# A nanobody against ribonuclease VapC20

A histidine, able both to hydrogen-bond and to pack with its flat ring, sits just beyond an aspartate-rich loop in this site on ribonuclease VapC20 from Planctomycetota.

Target sequence: MKCVFADTSYYIALVNPDDCAHDKAARWLLGQTGRVKTTEYVLLEVGNSLSKVIDKPAFARLIDRIGTDPATEVIPASLDLFDAGCRLHRKRLDKDWSLTDCISFVVMRREGLKEALTADKHFEQAGFTKLL

Starting nanobody: QVQLVESGGGLVQAGGSLRLSCAASGFTISGASTHWYRQAPGKEREWVAAISGRRGRTHYADSVKGRFTISRDNAKNTVYLQMNSLKPEDTAVYYCNVLSFFSPDGNPNYWGQGTQVTVSA

In silico complex, binder last:
């Protein structure tokens, strides 16, 4: 069963039709045949980016869709993931990888995931395949 | 209540043209993302074209590039697919899809019922 990781940029692109990656994100969603994994850290970033009053309903609808989608798993925030992400972030002082990216890379390595729904070049730098 | 109704399908000879319409009601399509998909018997659904955002940015599948044109009339709340130089392999049921997380009834994803396009050799 194919499984991919979903990054913040995927969800932002999906919600915003003016995003340059929107059409790719929408096509992937509608053609989905496999499973998706993401993290509460990713969803925190998405929620923070949708903080204006006019954007809050879109985040609520996105979260409701994710919560009812049996093909999407949301990995909970944990001390283990936060600490592992911090260790990777500290180890790679040579990279502009955010802490959220580092946590995502830890998850992808632990779960054996090779592909990510992301427009972020940092995923390629970390050895993963970008799907957007 | 949000509803999408496709029309304009029919039987046409190869090399001919058709224009499909996707009329939206209960929802404003300006600024939204509207896609055309098609599905031939026994095949998986295939993406065809999209028009998205307030500026109406368009994208096309390689198989239809140069032959099909997607457009939008915001005053009529309708999206069109102009299909020229039709080939037998374009035979399918064509569906319009709207994706919007800002819709008034909270459902982000809407499909029409489809319209049949048949291209005879």
């Amino acid at each position: 069963m194919k499984c991919v990781f979903a990054d913040t940029s995927y969800y932002i692109a999906l919600v915003n039709p003016d995003d340059c990656a929107h059409d790719k994100a929408a096509r992937w969603l509608l053609g989905q045949t496999g499973r998706v994994k993401t993290t509460e850290y990713v969803l925190l970033e998405v929620g923070n980016s949708l903080s204006k009053v006019i954007d809050k309903p879109a985040f609520a609808r996105l979260i409701d869709r994710i919560g009812t989608d049996p093909a999407t798993e949301v990995i909970p925030a944990s001390l283990d993931l936060f600490d592992a992400g911090c260790r990777l972030h500290r180890k790679r002082l040579d990279k502009d990888w955010s802490l959220t990216d580092c946590i995502s890379f830890v998850v992808m390595r632990r779960e054996g995931l090779k592909e990510a729904l992301t427009a972020d070049k940092h995923f390629e730098q970390a050895g993963f395949t970008k799907l957007l | 209540q949000v509803q999408l109704v496709e029309s304009g399908g029919g039987l046409v000879q190869a090399g001919g043209s058709l224009r499909l319409s996707c009329a939206a009601s209960g929802f404003t399509i300006s600024g939204a993302s509207t896609h055309w998909y098609r599905q031939a018997p026994g095949k998986e659904r295939e993406w065809v074209a999209a028009i998205s955002g307030r500026r109406g940015r368009t994208h096309y599948a390689d198989s239809v590039k140069g032959r099909f044109t997607i457009s939008r009339d915001n005053a009529k709340n309708t999206v069109y697919l102009q299909m020229n130089s039709l080939k037998p392999e374009d035979t399918a049921v064509y569906y319009c899809n709207v994706l919007s997380f800002f819709s008034p009834d909270g459902n982000p994803n809407y499909w029409g019922q489809g319209t049949q396009v048949t291209v005879s050799a």

Every structure here, and every gain, loss or tie, is computed rather than measured. Each mutant carries one binder replacement and is compared with the working design, the best so far. Numbering is sequential along each chain, not by an antibody scheme.

## The CDR2 and CDR3 loops

What does tyrosine in place of Arg57 do in CDR2? The mutant ranks worse than the starting design. Arginine hydrogen-bonds to the backbone of target Pro17 and Asp19. Tyrosine yields no reliable model, so a poor fit for its rigid ring is only a guess.

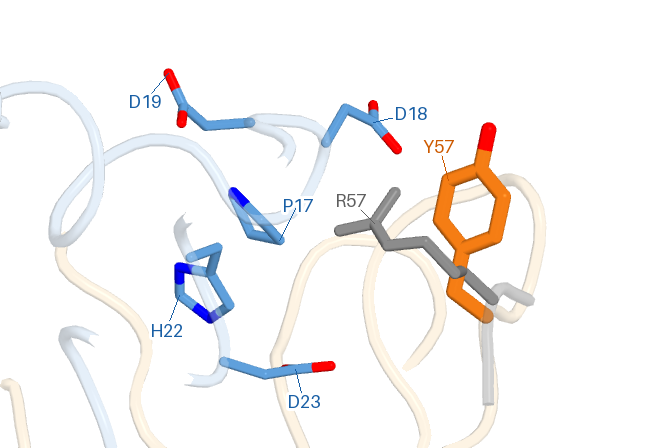
Tyrosine (orange) in place of Arg57 (gray), with target Pro17, Asp18, Asp19, His22 and Asp23 in blue. Each close-up shows one of several predicted models, with close polar atoms joined by dashes; the text counts only contacts that most of the models share.

How does aspartate in place of Phe101 fare in CDR3? It is predicted to destabilize the complex greatly. Phenylalanine lies against target Leu14, Val15, Ala58, Arg61 and Leu62. The mutant cannot be placed with confidence, but burying a charge in this largely hydrophobic patch is probably costly.

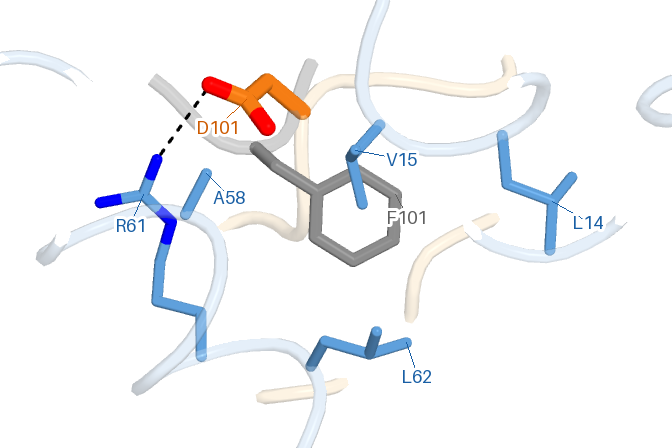
Aspartate in place of Phe101, with target Leu14, Val15, Ala58, Arg61 and Leu62.

What follows from leucine in place of Pro108, also in CDR3? It comes out ahead in the prediction and joins the working design. Proline only grazes target Arg65, whereas leucine packs against it, plausibly along its hydrocarbon stem. Binder Ser103 gains a hydrogen bond to target Arg61, while binder Phe101 stops packing on that arginine.

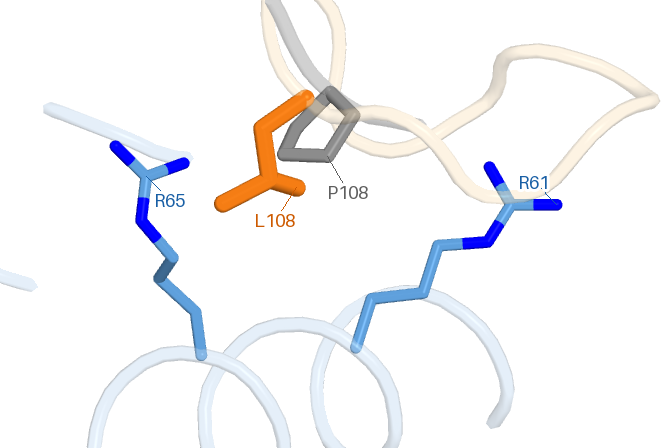
Leucine in place of Pro108, with target Arg61 and Arg65.

Back in CDR2, what about methionine in place of Ser52? Affinity is expected to fall sharply. Serine hydrogen-bonds to target Asp23. Methionine lacks the hydroxyl and may be too long, though no dependable structure shows this.

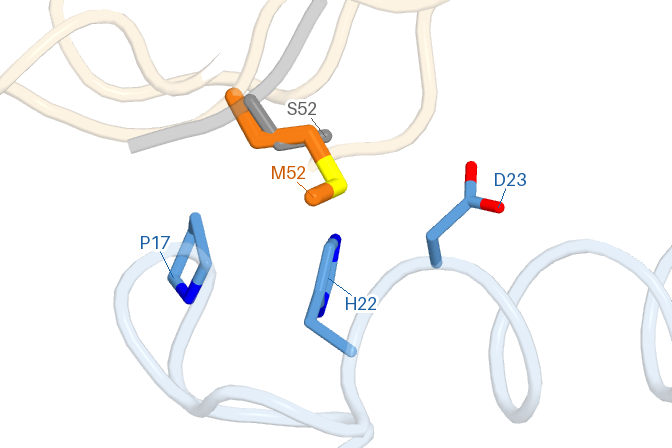
Methionine in place of Ser52, with target Pro17, His22 and Asp23.

How does leucine in place of Phe101 compare? It ranks far worse. Leucine meets target Leu29, giving up target Leu14, Val15, Ala58 and Leu62 and a backbone hydrogen bond to target Arg61. Contacts shift in all three binder loops, suggesting that hydrophobicity without the ring's size and shape cannot hold the arrangement.

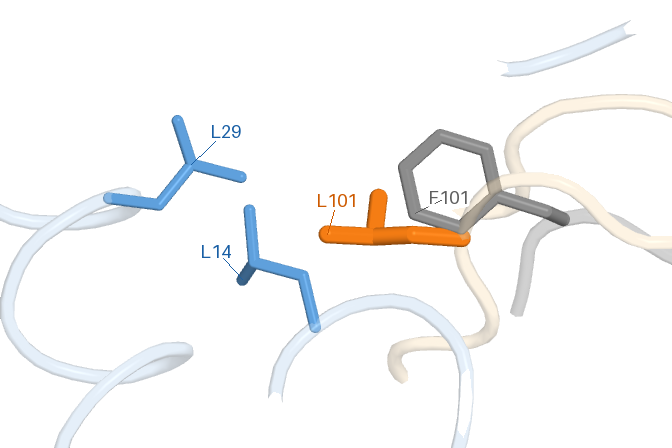
Leucine in place of Phe101, with the old binder laid onto the new pose and target Leu14 and Leu29 drawn.

What happens with glycine in place of Ser52? The mutant comes out far behind in the prediction. The hydrogen bond to target Asp23 gives way to faint contact with target Pro17 and Asp18. Among other shifts, binder Arg54 loses its salt bridge to target Asp18. Glycine may leave the loop too loose.

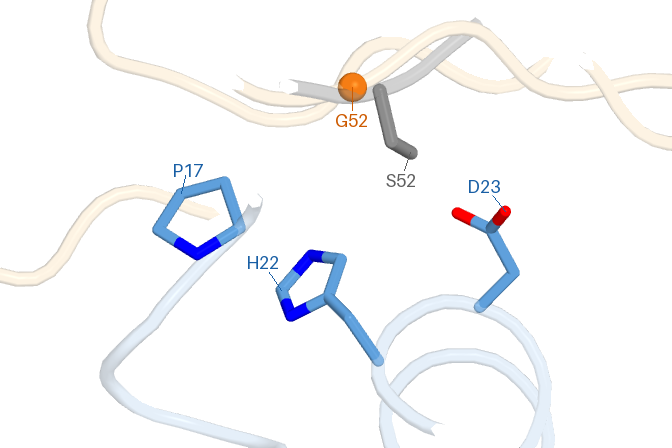
Glycine in place of Ser52, with target Pro17, His22 and Asp23.

Where does isoleucine in place of Phe102 rank? This CDR3 mutant ranks worse. Phenylalanine rests on target Val15 and Ala58, while isoleucine merely brushes target Arg61. The shorter, branched side chain apparently cannot cover the same surface.

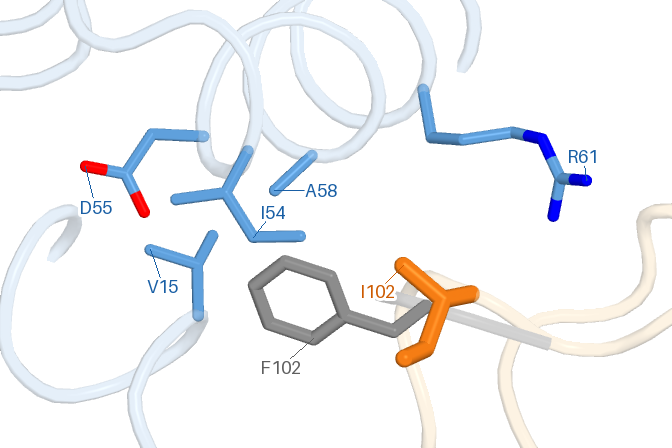
Isoleucine in place of Phe102, with target Val15, Ala58 and Arg61.

What is the effect of asparagine in place of Arg57? Predicted affinity is about unchanged, and arginine stays. The hydrogen bond to the backbone of target Asp19 goes, as does binder Arg54's salt bridge, while binder Ser52 gains packing on target Pro17. Asparagine itself hardly reaches the target, so arginine's bond seems dispensable.

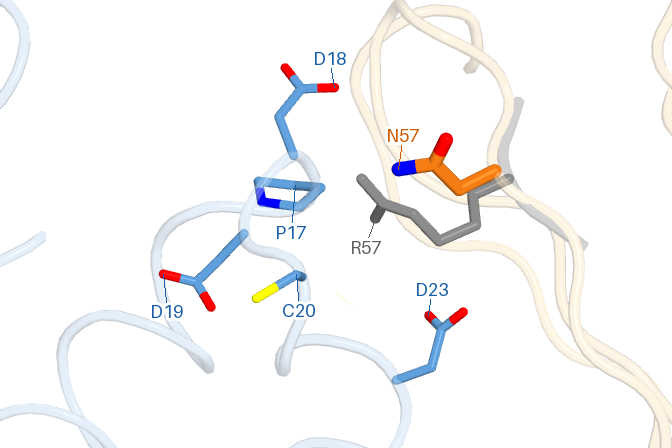
Asparagine in place of Arg57, with target Pro17, Asp18, Asp19, Cys20 and Asp23.

With binder Leu108 present, how does aspartate in place of Phe101 do? It again ranks far worse, with no trustworthy pose. The likely cost is still the ring's packing on target Leu14, Val15, Ala58 and Leu62.

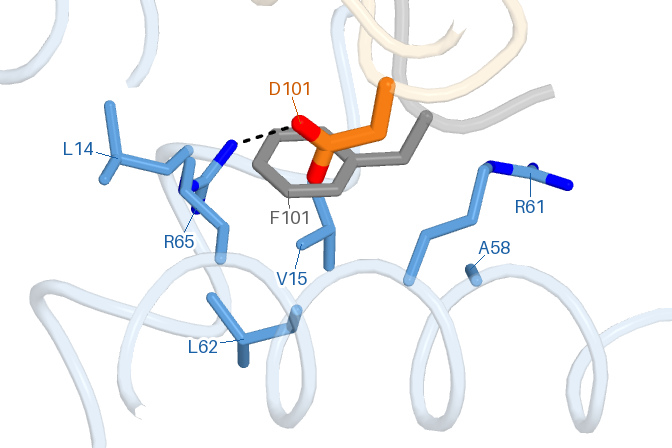
Aspartate in place of Phe101, with target Leu14, Val15, Ala58, Arg61, Leu62 and Arg65.

## CDR2 beside the acidic loop

What does threonine in place of Ser52 bring? It is predicted to stabilize the complex and is carried forward. Threonine hydrogen-bonds to the backbone of target Pro17 and packs against target His22, although both this position and binder His59 lose their hydrogen bonds to target Asp23. Given methionine and glycine, the position seems to favor a small side chain with a hydroxyl, and threonine's methyl probably adds packing.

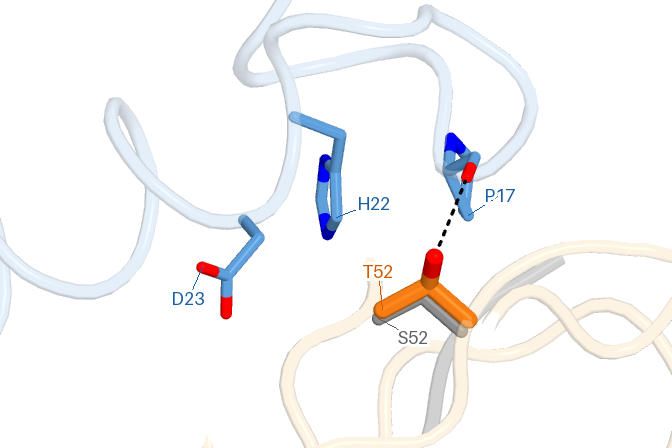
Threonine in place of Ser52, with target Pro17, His22 and Asp23.

And lysine in place of Arg55? The two rank about level, so arginine remains. Either positive side chain only skims target Asp18. Binder Arg57 loses hydrogen bonds to the backbone of target Asp18 and Asp19, again with little apparent cost.

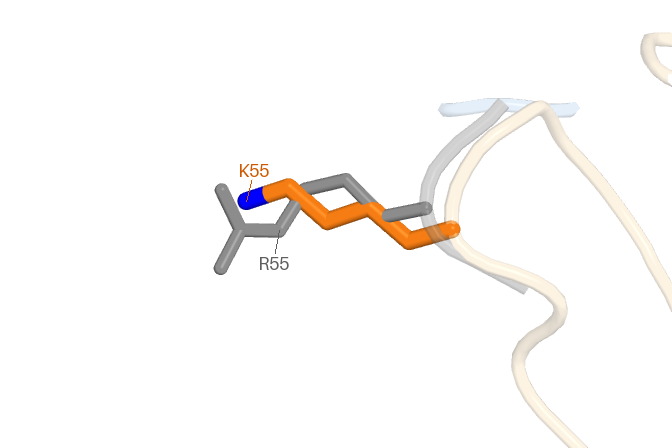
Lysine in place of Arg55, with no target residue close enough to draw.

## CDR3 against the helices

What comes of tyrosine in place of Ser103? It is expected to reduce affinity. The backbone hydrogen bond to target Arg61 survives, but the one from serine's side chain does not. Tyrosine presumably holds its hydroxyl too far out to substitute.

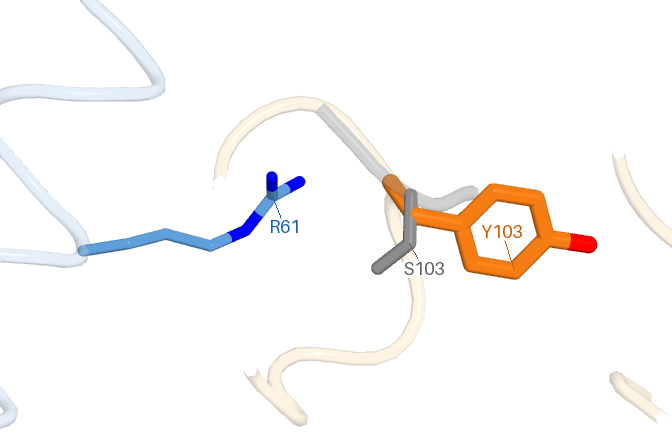
Tyrosine in place of Ser103, with target Arg61.

How does the complex respond to aspartate in place of Leu99? The prediction is strong destabilization. Leucine sits against target Ala26, and the mutant has no convincing pose. A carboxylate here would probably shed water without finding a compensating partner.

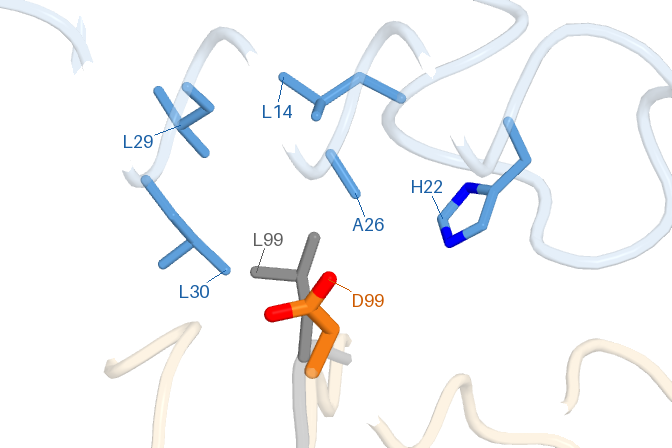
Aspartate in place of Leu99, laid onto the earlier design's pose, with target Leu14, His22, Ala26, Leu29 and Leu30.

What about phenylalanine in place of Leu99? It ranks better and enters the working design. The ring keeps the contact with target Ala26 and reaches target His22 and Leu29, apparently filling space that leucine leaves open. Among neighboring adjustments, binder Phe101 trades target Leu14 and Ala58 for target Arg65.

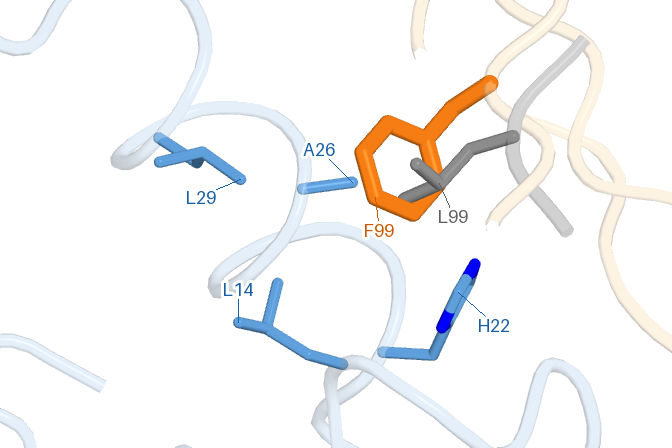
Phenylalanine in place of Leu99, with target Leu14, His22, Ala26 and Leu29.

How does isoleucine in place of Leu108 fare? It falls far behind in the prediction. Leucine by now packs against target Leu29 and Arg65, while its isomer gives no reliable pose. Branching next to the backbone may disturb the loop, but the contacts do not explain so large a loss.

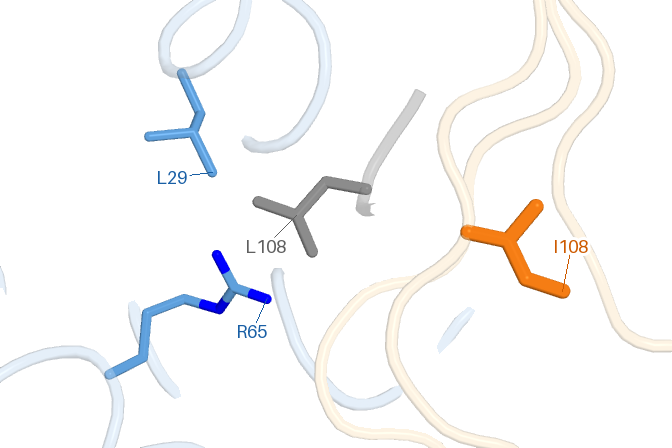
Isoleucine in place of Leu108, laid onto the earlier design's pose, with target Leu29 and Arg65.

What does aspartate in place of Ser100 do? It is expected to enhance affinity and is kept. Neither residue touches the target consistently, so direct contacts offer no explanation. Binder Phe99 gains packing on target Leu14, which may reflect a change in loop shape.

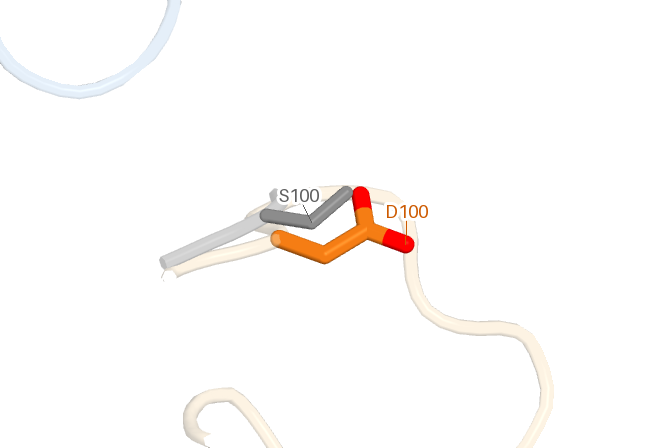
Aspartate in place of Ser100, with no target residue close enough to draw.

## The whole interface

The best design combines Thr52, Phe99, Asp100 and Leu108. It ranks far better than the start, and its interface is predicted with confidence.

Final nanobody: QVQLVESGGGLVQAGGSLRLSCAASGFTISGASTHWYRQAPGKEREWVAAITGRRGRTHYADSVKGRFTISRDNAKNTVYLQMNSLKPEDTAVYYCNVFDFFSPDGNLNYWGQGTQVTVSA

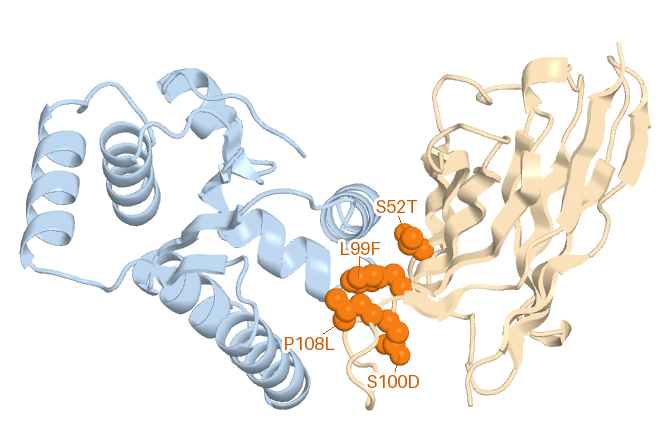
The final complex, with the target pale blue, the binder pale orange and side chains that differ from the start as orange spheres.

The predictions favor a binder whose CDR3 lays aromatic rings on the target's helices. Binder Phe99 covers target Leu14, His22, Ala26 and Leu29, while binder Phe101 and Phe102 together cover target Val15, Ala58, Arg61, Leu62 and Arg65. Alongside them, the preferred binder residues are leucine at 108, serine at 103 and aspartate at 100, where the charge makes no steady target contact.

In CDR2, the predictions favor a small hydroxyl-bearing residue at 52, with threonine the best tried, while 55 tolerates lysine and 57 asparagine. Binder Ser33 on target His22, binder His59 on target Asp23, and framework aromatics on target Arg27 and Leu30 add contacts that no mutant tests.

The models disfavor aspartate at binder positions 99 and 101, smaller aliphatic side chains at 101 and 102, methionine or glycine at 52, tyrosine at 57 or 103, and isoleucine at 108.